The target is the CpXC domain-containing protein from Anaerostipes hadrus.

Target sequence: MLINKICPMCKKNAFLRINSDQKKEFKSYACYGGLIQEKLKSFNDFEREFVKTGYCPECQNGLFMKELSRGENHFFTQNDIRDDVVEKFINDIAEVYVDENRVLDCRKAILSPIAEKLSVNEKLLYLYEFDLENEFEVDLDTGKVTEIK

Starting minibinder: NAFVERLEDATIAVLQGRKTKRQALAGFSGNGRNVLREIIQDSREEARRQGVDLSDTAAVRRVTREVIDN

Co-folded model of the target and the binder:
Amino acid sequence: MLINKICPMCKKNAFLRINSDQKKEFKSYACYGGLIQEKLKSFNDFEREFVKTGYCPECQNGLFMKELSRGENHFFTQNDIRDDVVEKFINDIAEVYVDENRVLDCRKAILSPIAEKLSVNEKLLYLYEFDLENEFEVDLDTGKVTEIK
Amino acid sequence: NAFVERLEDATIAVLQGRKTKRQALAGFSGNGRNVLREIIQDSREEARRQGVDLSDTAAVRRVTREVIDN
């Protein structure tokens, strides 16, 4: 599951990838509230702060003088994604995958060879922006996109 | 809980085709938007697994509450 928020400090989209245990805790917390440290026990300090405030880890380090947690594969922001690359990809597919009603076929586009130049994080952002995250998976190690059947 | 009821109503509307997922999510922000996205996905999968008729609003609501609470 991805948790998406706009960081209040840097104003960029930030994403936290959570596992199944964290998903159960987040769902209970988001639906019913409670004390964050009691409800989000499987989250670390950076992750709980992100759920509470939306501050990405980089801005948390600057704001709270925390040590930056490098090597955690759970966070990414628009700084990890070049906006011009995603925009160029959308422009490139608009000439190829526009249907007879002049509507972009986002499903065909993400499965196309043109999408292979996108990073894993750029593919995840694309799926999220077009509401395709429940229809496609991205292999986080290889970047391979597959349809969820 | 009024918020849980809003989540259920939004999920039912999506599963019954009265709203797109994007339209339903537009009414929510922060943690609420994030959790609604997952509830919609999980409720669709669970309704299919149970063989629930999506036109049966009471049955879809029951499945959605089960997804919220589990």

Every structure and binding outcome here is computed rather than measured.

## Trial 1: K21L and E38M

Problem: Binder K21 rests against target D131, while binder E38 touches target M1 and forms a salt bridge with K23. If you tried K21L with E38M, what outcome would you anticipate?

Solution: Essentially no predicted change, so the parent sequence stays. L21 meets target N134, and M38 lies against target M1, K23 and F26. The added packing may offset the lost salt bridge.

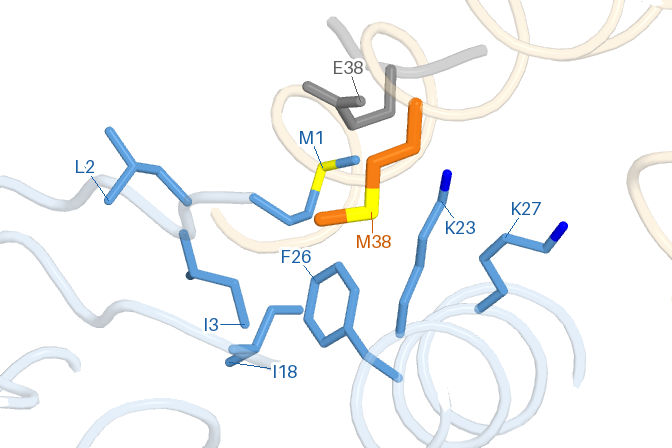
E38M, with the old side chain gray, the new one orange, and target residues including M1, K23 and F26 blue. These views use one predicted model apiece and draw its polar contacts as dashes; some don't hold up in repeat predictions, and the text doesn't count them.

## Trial 2: N34V and N70Q

Problem: Binder N34 touches target I3 and F26 and hydrogen-bonds to the N4 backbone. Binder N70 only grazes target K24 and K27. Make a call on N34V with N70Q: keep, cut, or indifferent?

Solution: Indifferent; predicted binding is flat, and neither edit is adopted. V34 loses the hydrogen bond but retains both packing partners, which may be enough. Q70 remains peripheral.

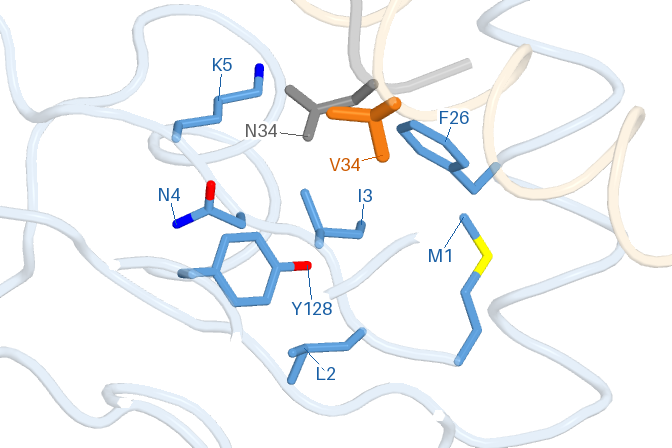
N34V beside target I3, N4 and F26.

## Trial 3: V35I and E38M

Problem: Binder V35 sits against target F26, K27, A30 and C31, and binder E38 meets target M1 and K23. What is the expected outcome of V35I with E38M, relative to the parent sequence?

Solution: Likely improved, and both edits carry forward. I35 covers target F26, K27 and A30, while M38 spans target M1, K23 and F26. Fuller nonpolar packing around F26 probably helps, though neither edit can take sole credit.

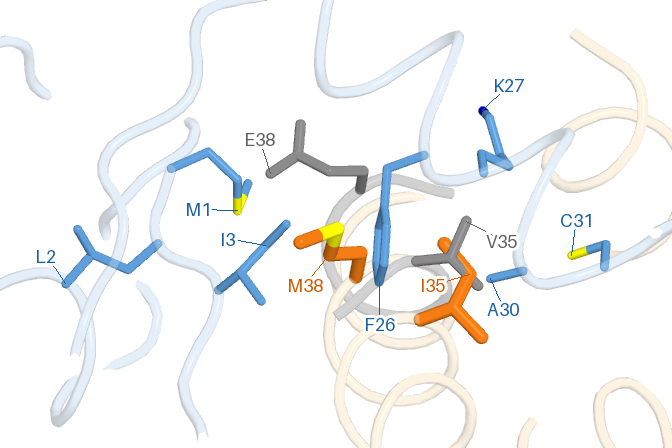
V35I and E38M with target M1, F26, K27 and A30.

## Trial 4: Q41K and E45R

Problem: Binder Q41 now touches target D131, and binder E45 touches and hydrogen-bonds to target N134. Does Q41K with E45R tend to improve or spoil binding?

Solution: The pair is predicted to spoil it and is dropped. K41 forms salt bridges with target D131 and E133 and touches N134, while R45 moves to target I148. Losing the N134 hydrogen bond may matter, but these plausible contacts do not readily explain the decline.

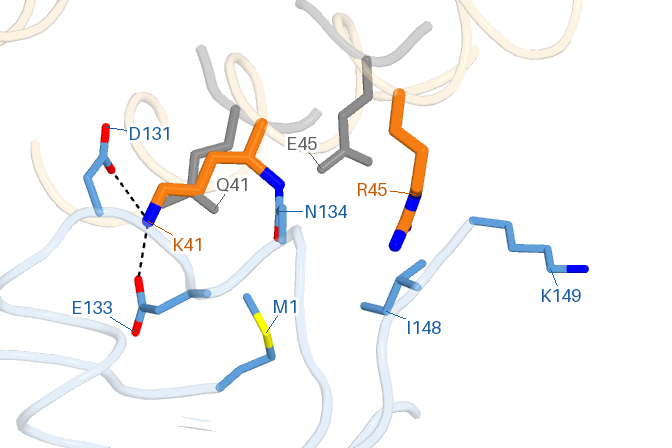
Q41K and E45R near target D131, E133, N134 and I148.

## Trial 5: N1R and D42V

Problem: Binder N1 hydrogen-bonds to the backbone of target C31. Binder D42 makes a salt bridge with target K23 and a hydrogen bond with N134. Suppose we introduce N1R and D42V: what happens to binding?

Solution: Predicted binding falls sharply, and the parent sequence stands. R1 finds no lasting partner, and V42 merely brushes target N134. The lost polar interactions are the likely cause, though either edit could dominate.

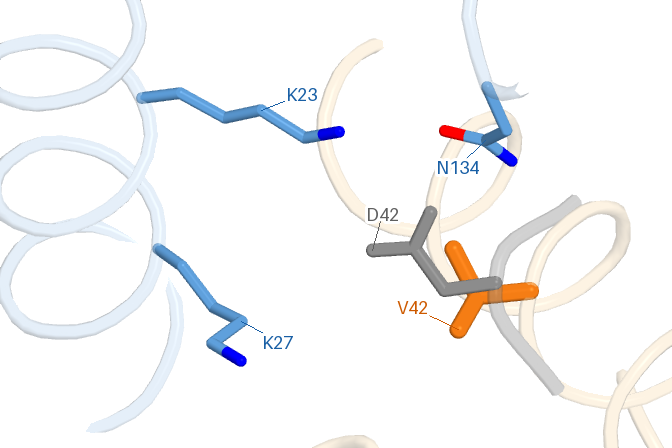
D42V with target K23, K27 and N134.

## Trial 6: L7K

Problem: Binder L7 only just reaches target C31. If you tried L7K, what would you anticipate?

Solution: Essentially no change in modelled binding, so L7 stays. K7 and binder I35 both settle against target C31, while binder N1 loses its hydrogen bond there. These small shifts may cancel.

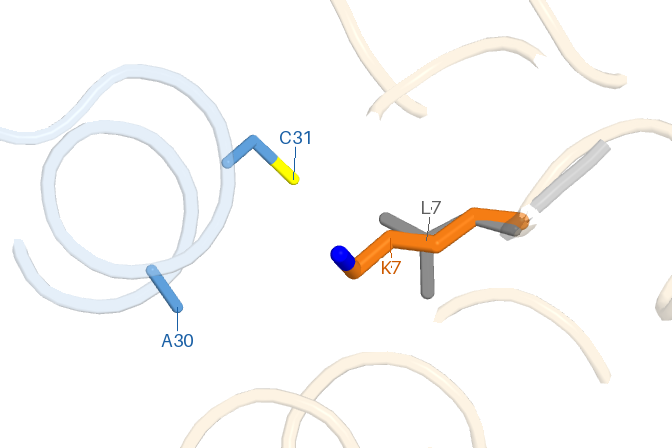
L7K next to target A30 and C31.

## Trial 7: R37Q

Problem: Binder R37 lies against target Y128, hydrogen-bonds to its backbone and forms a salt bridge with target D131. What is your call on R37Q: keep, cut, or indifferent?

Solution: Cut; predicted binding worsens. Q37 still touches Y128 but makes neither polar interaction. The shorter, neutral side chain seems to anchor this patch less well.

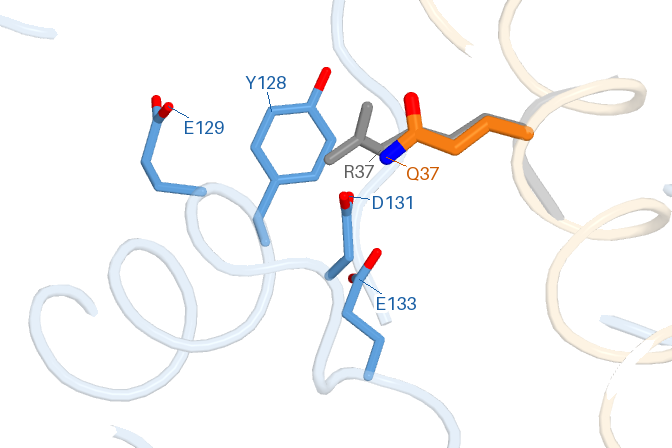
R37Q among target Y128, D131 and E133.

## Trial 8: V67Y

Problem: Binder V67 hydrogen-bonds through its backbone to target K27. How is V67Y expected to compare with the parent sequence?

Solution: Likely comparable, and it is not adopted. Y67 retains that bond and adds packing against K27, but binder N1, Q41 and E45 each lose a contact, perhaps offsetting the gain.

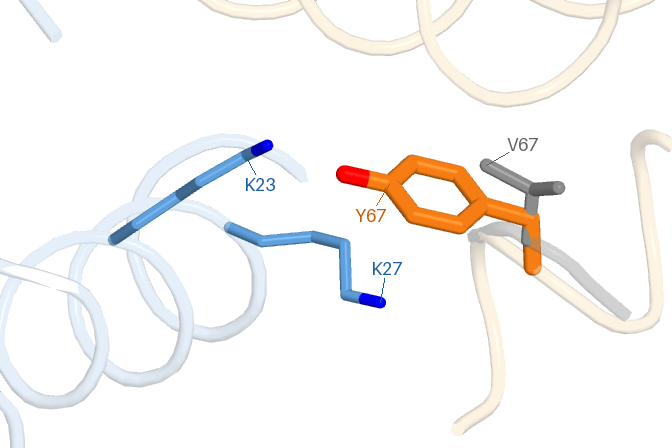
V67Y beside target K23 and K27.

## Trial 9: N34F and Q41L

Problem: Binder N34 sits against target I3 and F26 and bonds to the N4 backbone, while binder Q41 touches target D131. Would N34F with Q41L tend to improve or spoil binding?

Solution: They are predicted to spoil it badly and are discarded. F34 contacts target N4, K5 and F26, but both it and binder R33 lose their hydrogen bonding to N4. L41 still touches D131. Since valine appears tolerated at 34, the ring's bulk is a plausible culprit, though Q41L may contribute.

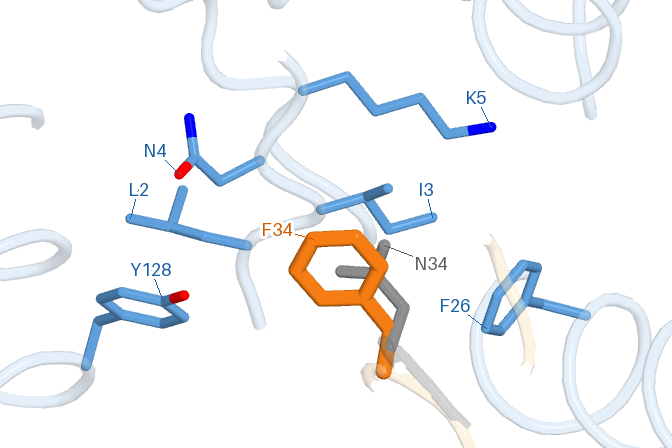
N34F with target I3, N4, K5 and F26.

## Trial 10: R49M

Problem: Binder R49 has no consistent contact with the target. If we introduce R49M, what happens to binding?

Solution: Computed binding stays put, as does the parent sequence. M49 finds no partner either, suggesting that this position lies outside the interface. Binder E45 loses its contacts with target N134 at no apparent cost.

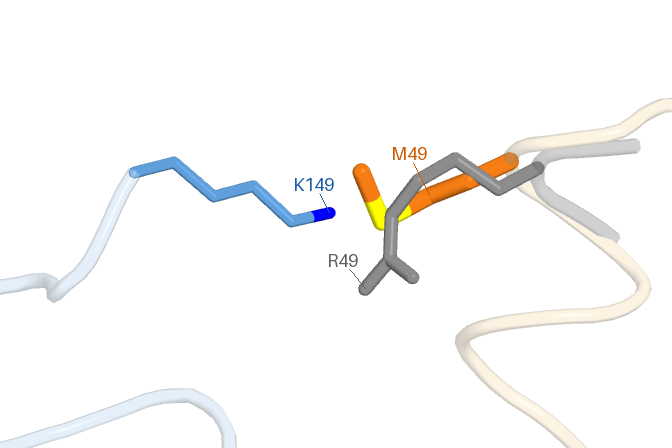
R49M and target K149.

## Trial 11: E45R

Problem: Binder E45 rests against target N134 and hydrogen-bonds to it. If you tried E45R alone, what outcome would you anticipate?

Solution: A predicted improvement, and E45R joins the parent sequence. R45 touches target N134, forms a salt bridge with E135 and hydrogen-bonds to the backbones of I148 and K149. Arginine's reach and positive charge appear to suit these loops. Trial 4 differs only by Q41K, which implicates that lysine in the earlier decline, perhaps because it keeps R45 from this arrangement.

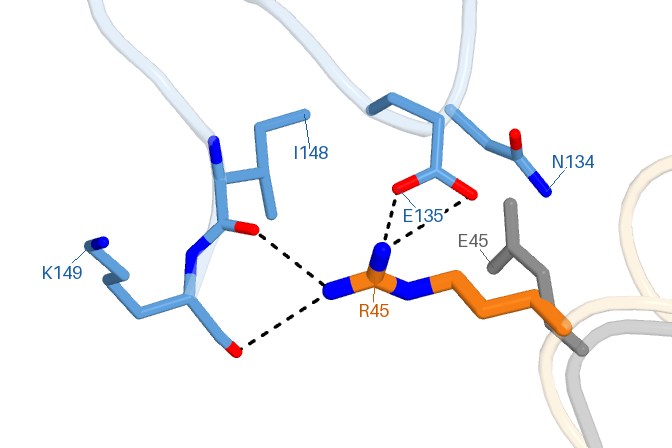
E45R with target N134, E135, I148 and K149.

## Trial 12: I35V and N70S

Problem: Binder I35 covers target F26, K27 and A30, while binder N70 skims target K24 and K27. Keep, cut, or indifferent on I35V with N70S?

Solution: Indifferent; modelled binding is flat, and the parent sequence holds. V35 reaches the same three residues, S70 hydrogen-bonds to target K27, and binder D42 gains a salt bridge there. Valine may simply suffice at 35, or the new polar contacts may mask a loss.

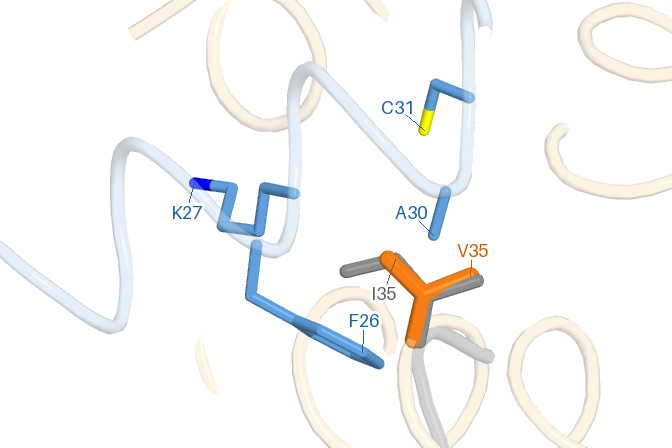
I35V against target F26, K27, A30 and C31.

## Trial 13: R37H

Problem: Binder R37 still touches target Y128, bonds to its backbone and pairs with target D131. What is the expected outcome of R37H relative to the parent sequence?

Solution: Likely comparable, so R37 remains. H37 loses the salt bridge but preserves both Y128 interactions. Glutamine loses the backbone bond as well, suggesting that this bond matters more than the charge. However, the parent sequences differ, and new contacts from binder I39 and Q41 may compensate here.

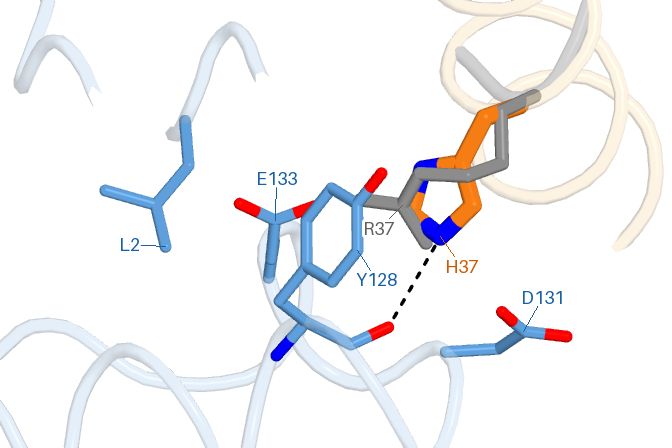
R37H near target Y128, D131 and E133.

## Trial 14: V4I and R48M

Problem: Binder V4 touches target Y32. Binder R48 forms a salt bridge with target E135 but sits near the target's positively charged R107. Does V4I with R48M tend to improve or spoil binding?

Solution: The prediction suggests neither, and both edits are left behind. I4 adds contact with target C31, M48 disengages, and binder R45 loses its E135 salt bridge. Extra packing and relief from repulsion may balance the lost attractions.

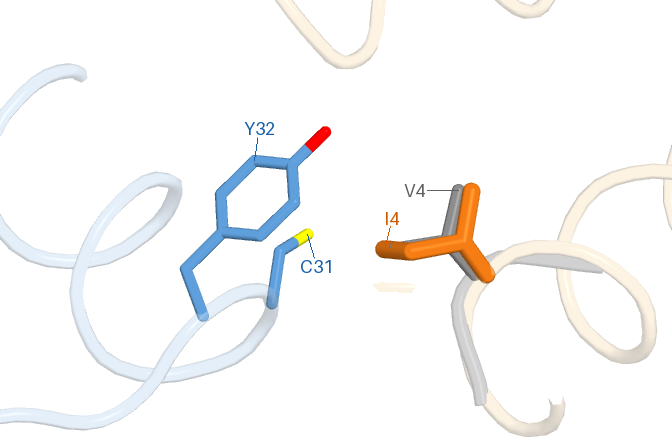
V4I beside target C31 and Y32.

## Trial 15: I68V

Problem: Binder I68 leans on target C31 and Y32. Suppose we introduce I68V: what happens to binding?

Solution: Predicted binding holds steady, and I68 is retained. The smaller V68 reaches only Y32, so the C31 contact from this position seems dispensable.

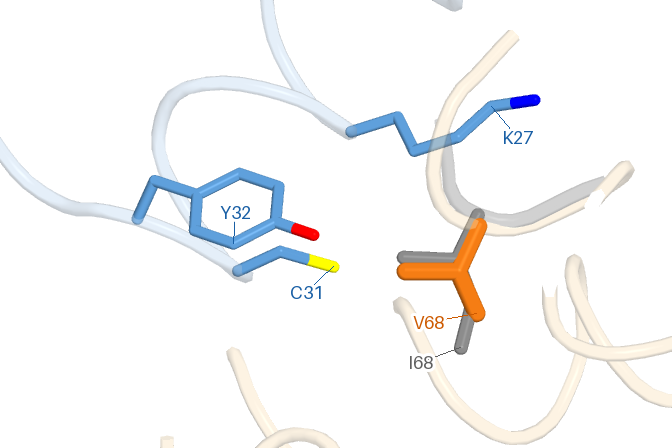
I68V with target K27, C31 and Y32.

## Trial 16: G27E and Q41K

Problem: Binder G27 has no stable target partner. Binder Q41 now touches target D131 and hydrogen-bonds to E133 and, through its own backbone, to N134. If you tried G27E with Q41K, what would you anticipate?

Solution: A large predicted decline, so both are rejected. K41 trades those hydrogen bonds for salt bridges with target D131 and E133, while binder R45 loses its hold on target E135. As in trial 4, lysine may disturb the neighboring network. Binder E27 makes no lasting target contact, but replacing glycine could affect the fold, so the blame cannot be divided.

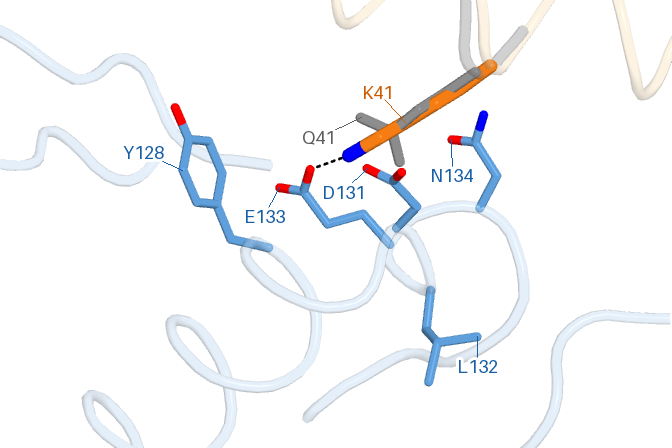
Q41K among target D131, L132, E133 and N134.

## The final design

The best design comes from trial 11 and carries V35I, E38M and E45R. It is predicted to bind far better than the start, with a confidently modelled interface.

Final sequence: NAFVERLEDATIAVLQGRKTKRQALAGFSGNGRNILRMIIQDSRREARRQGVDLSDTAAVRRVTREVIDN

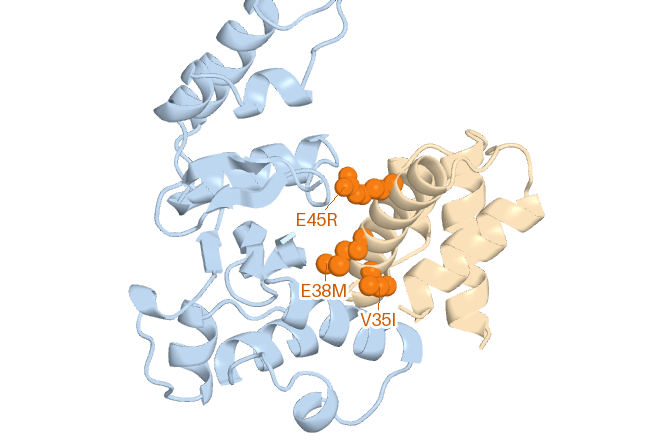
The whole final complex, with the target pale blue, the binder pale orange, and the V35I, E38M and E45R side chains as orange spheres.

## What this target wants

The predictions favor a binder whose third helix carries the interface. Around target F26, they favor nonpolar side chains: isoleucine or valine at binder position 35, together with methionine at 38. Binder N31 and a compact N34 add packing and hydrogen bonds nearby, while binder F3, V4 and I68 cover target C31 and Y32.

The polar contacts appear to need particular shapes. Binder position 37 does best with arginine or histidine, which both bond to the backbone of target Y128. Glutamine at 41 suits target E133 and N134, aspartate at 42 links target K23 and N134, and arginine at 45 reaches target E135 and the target's C-terminal backbone.

The predictions argue against glutamine at 37 and against lysine at 41, despite its salt bridges. A bulky ring at 34 and valine at 42 also deserve caution, although each appears only alongside another edit. Changes at the binder's margins, such as positions 7, 49 and 67, bring no predicted gain.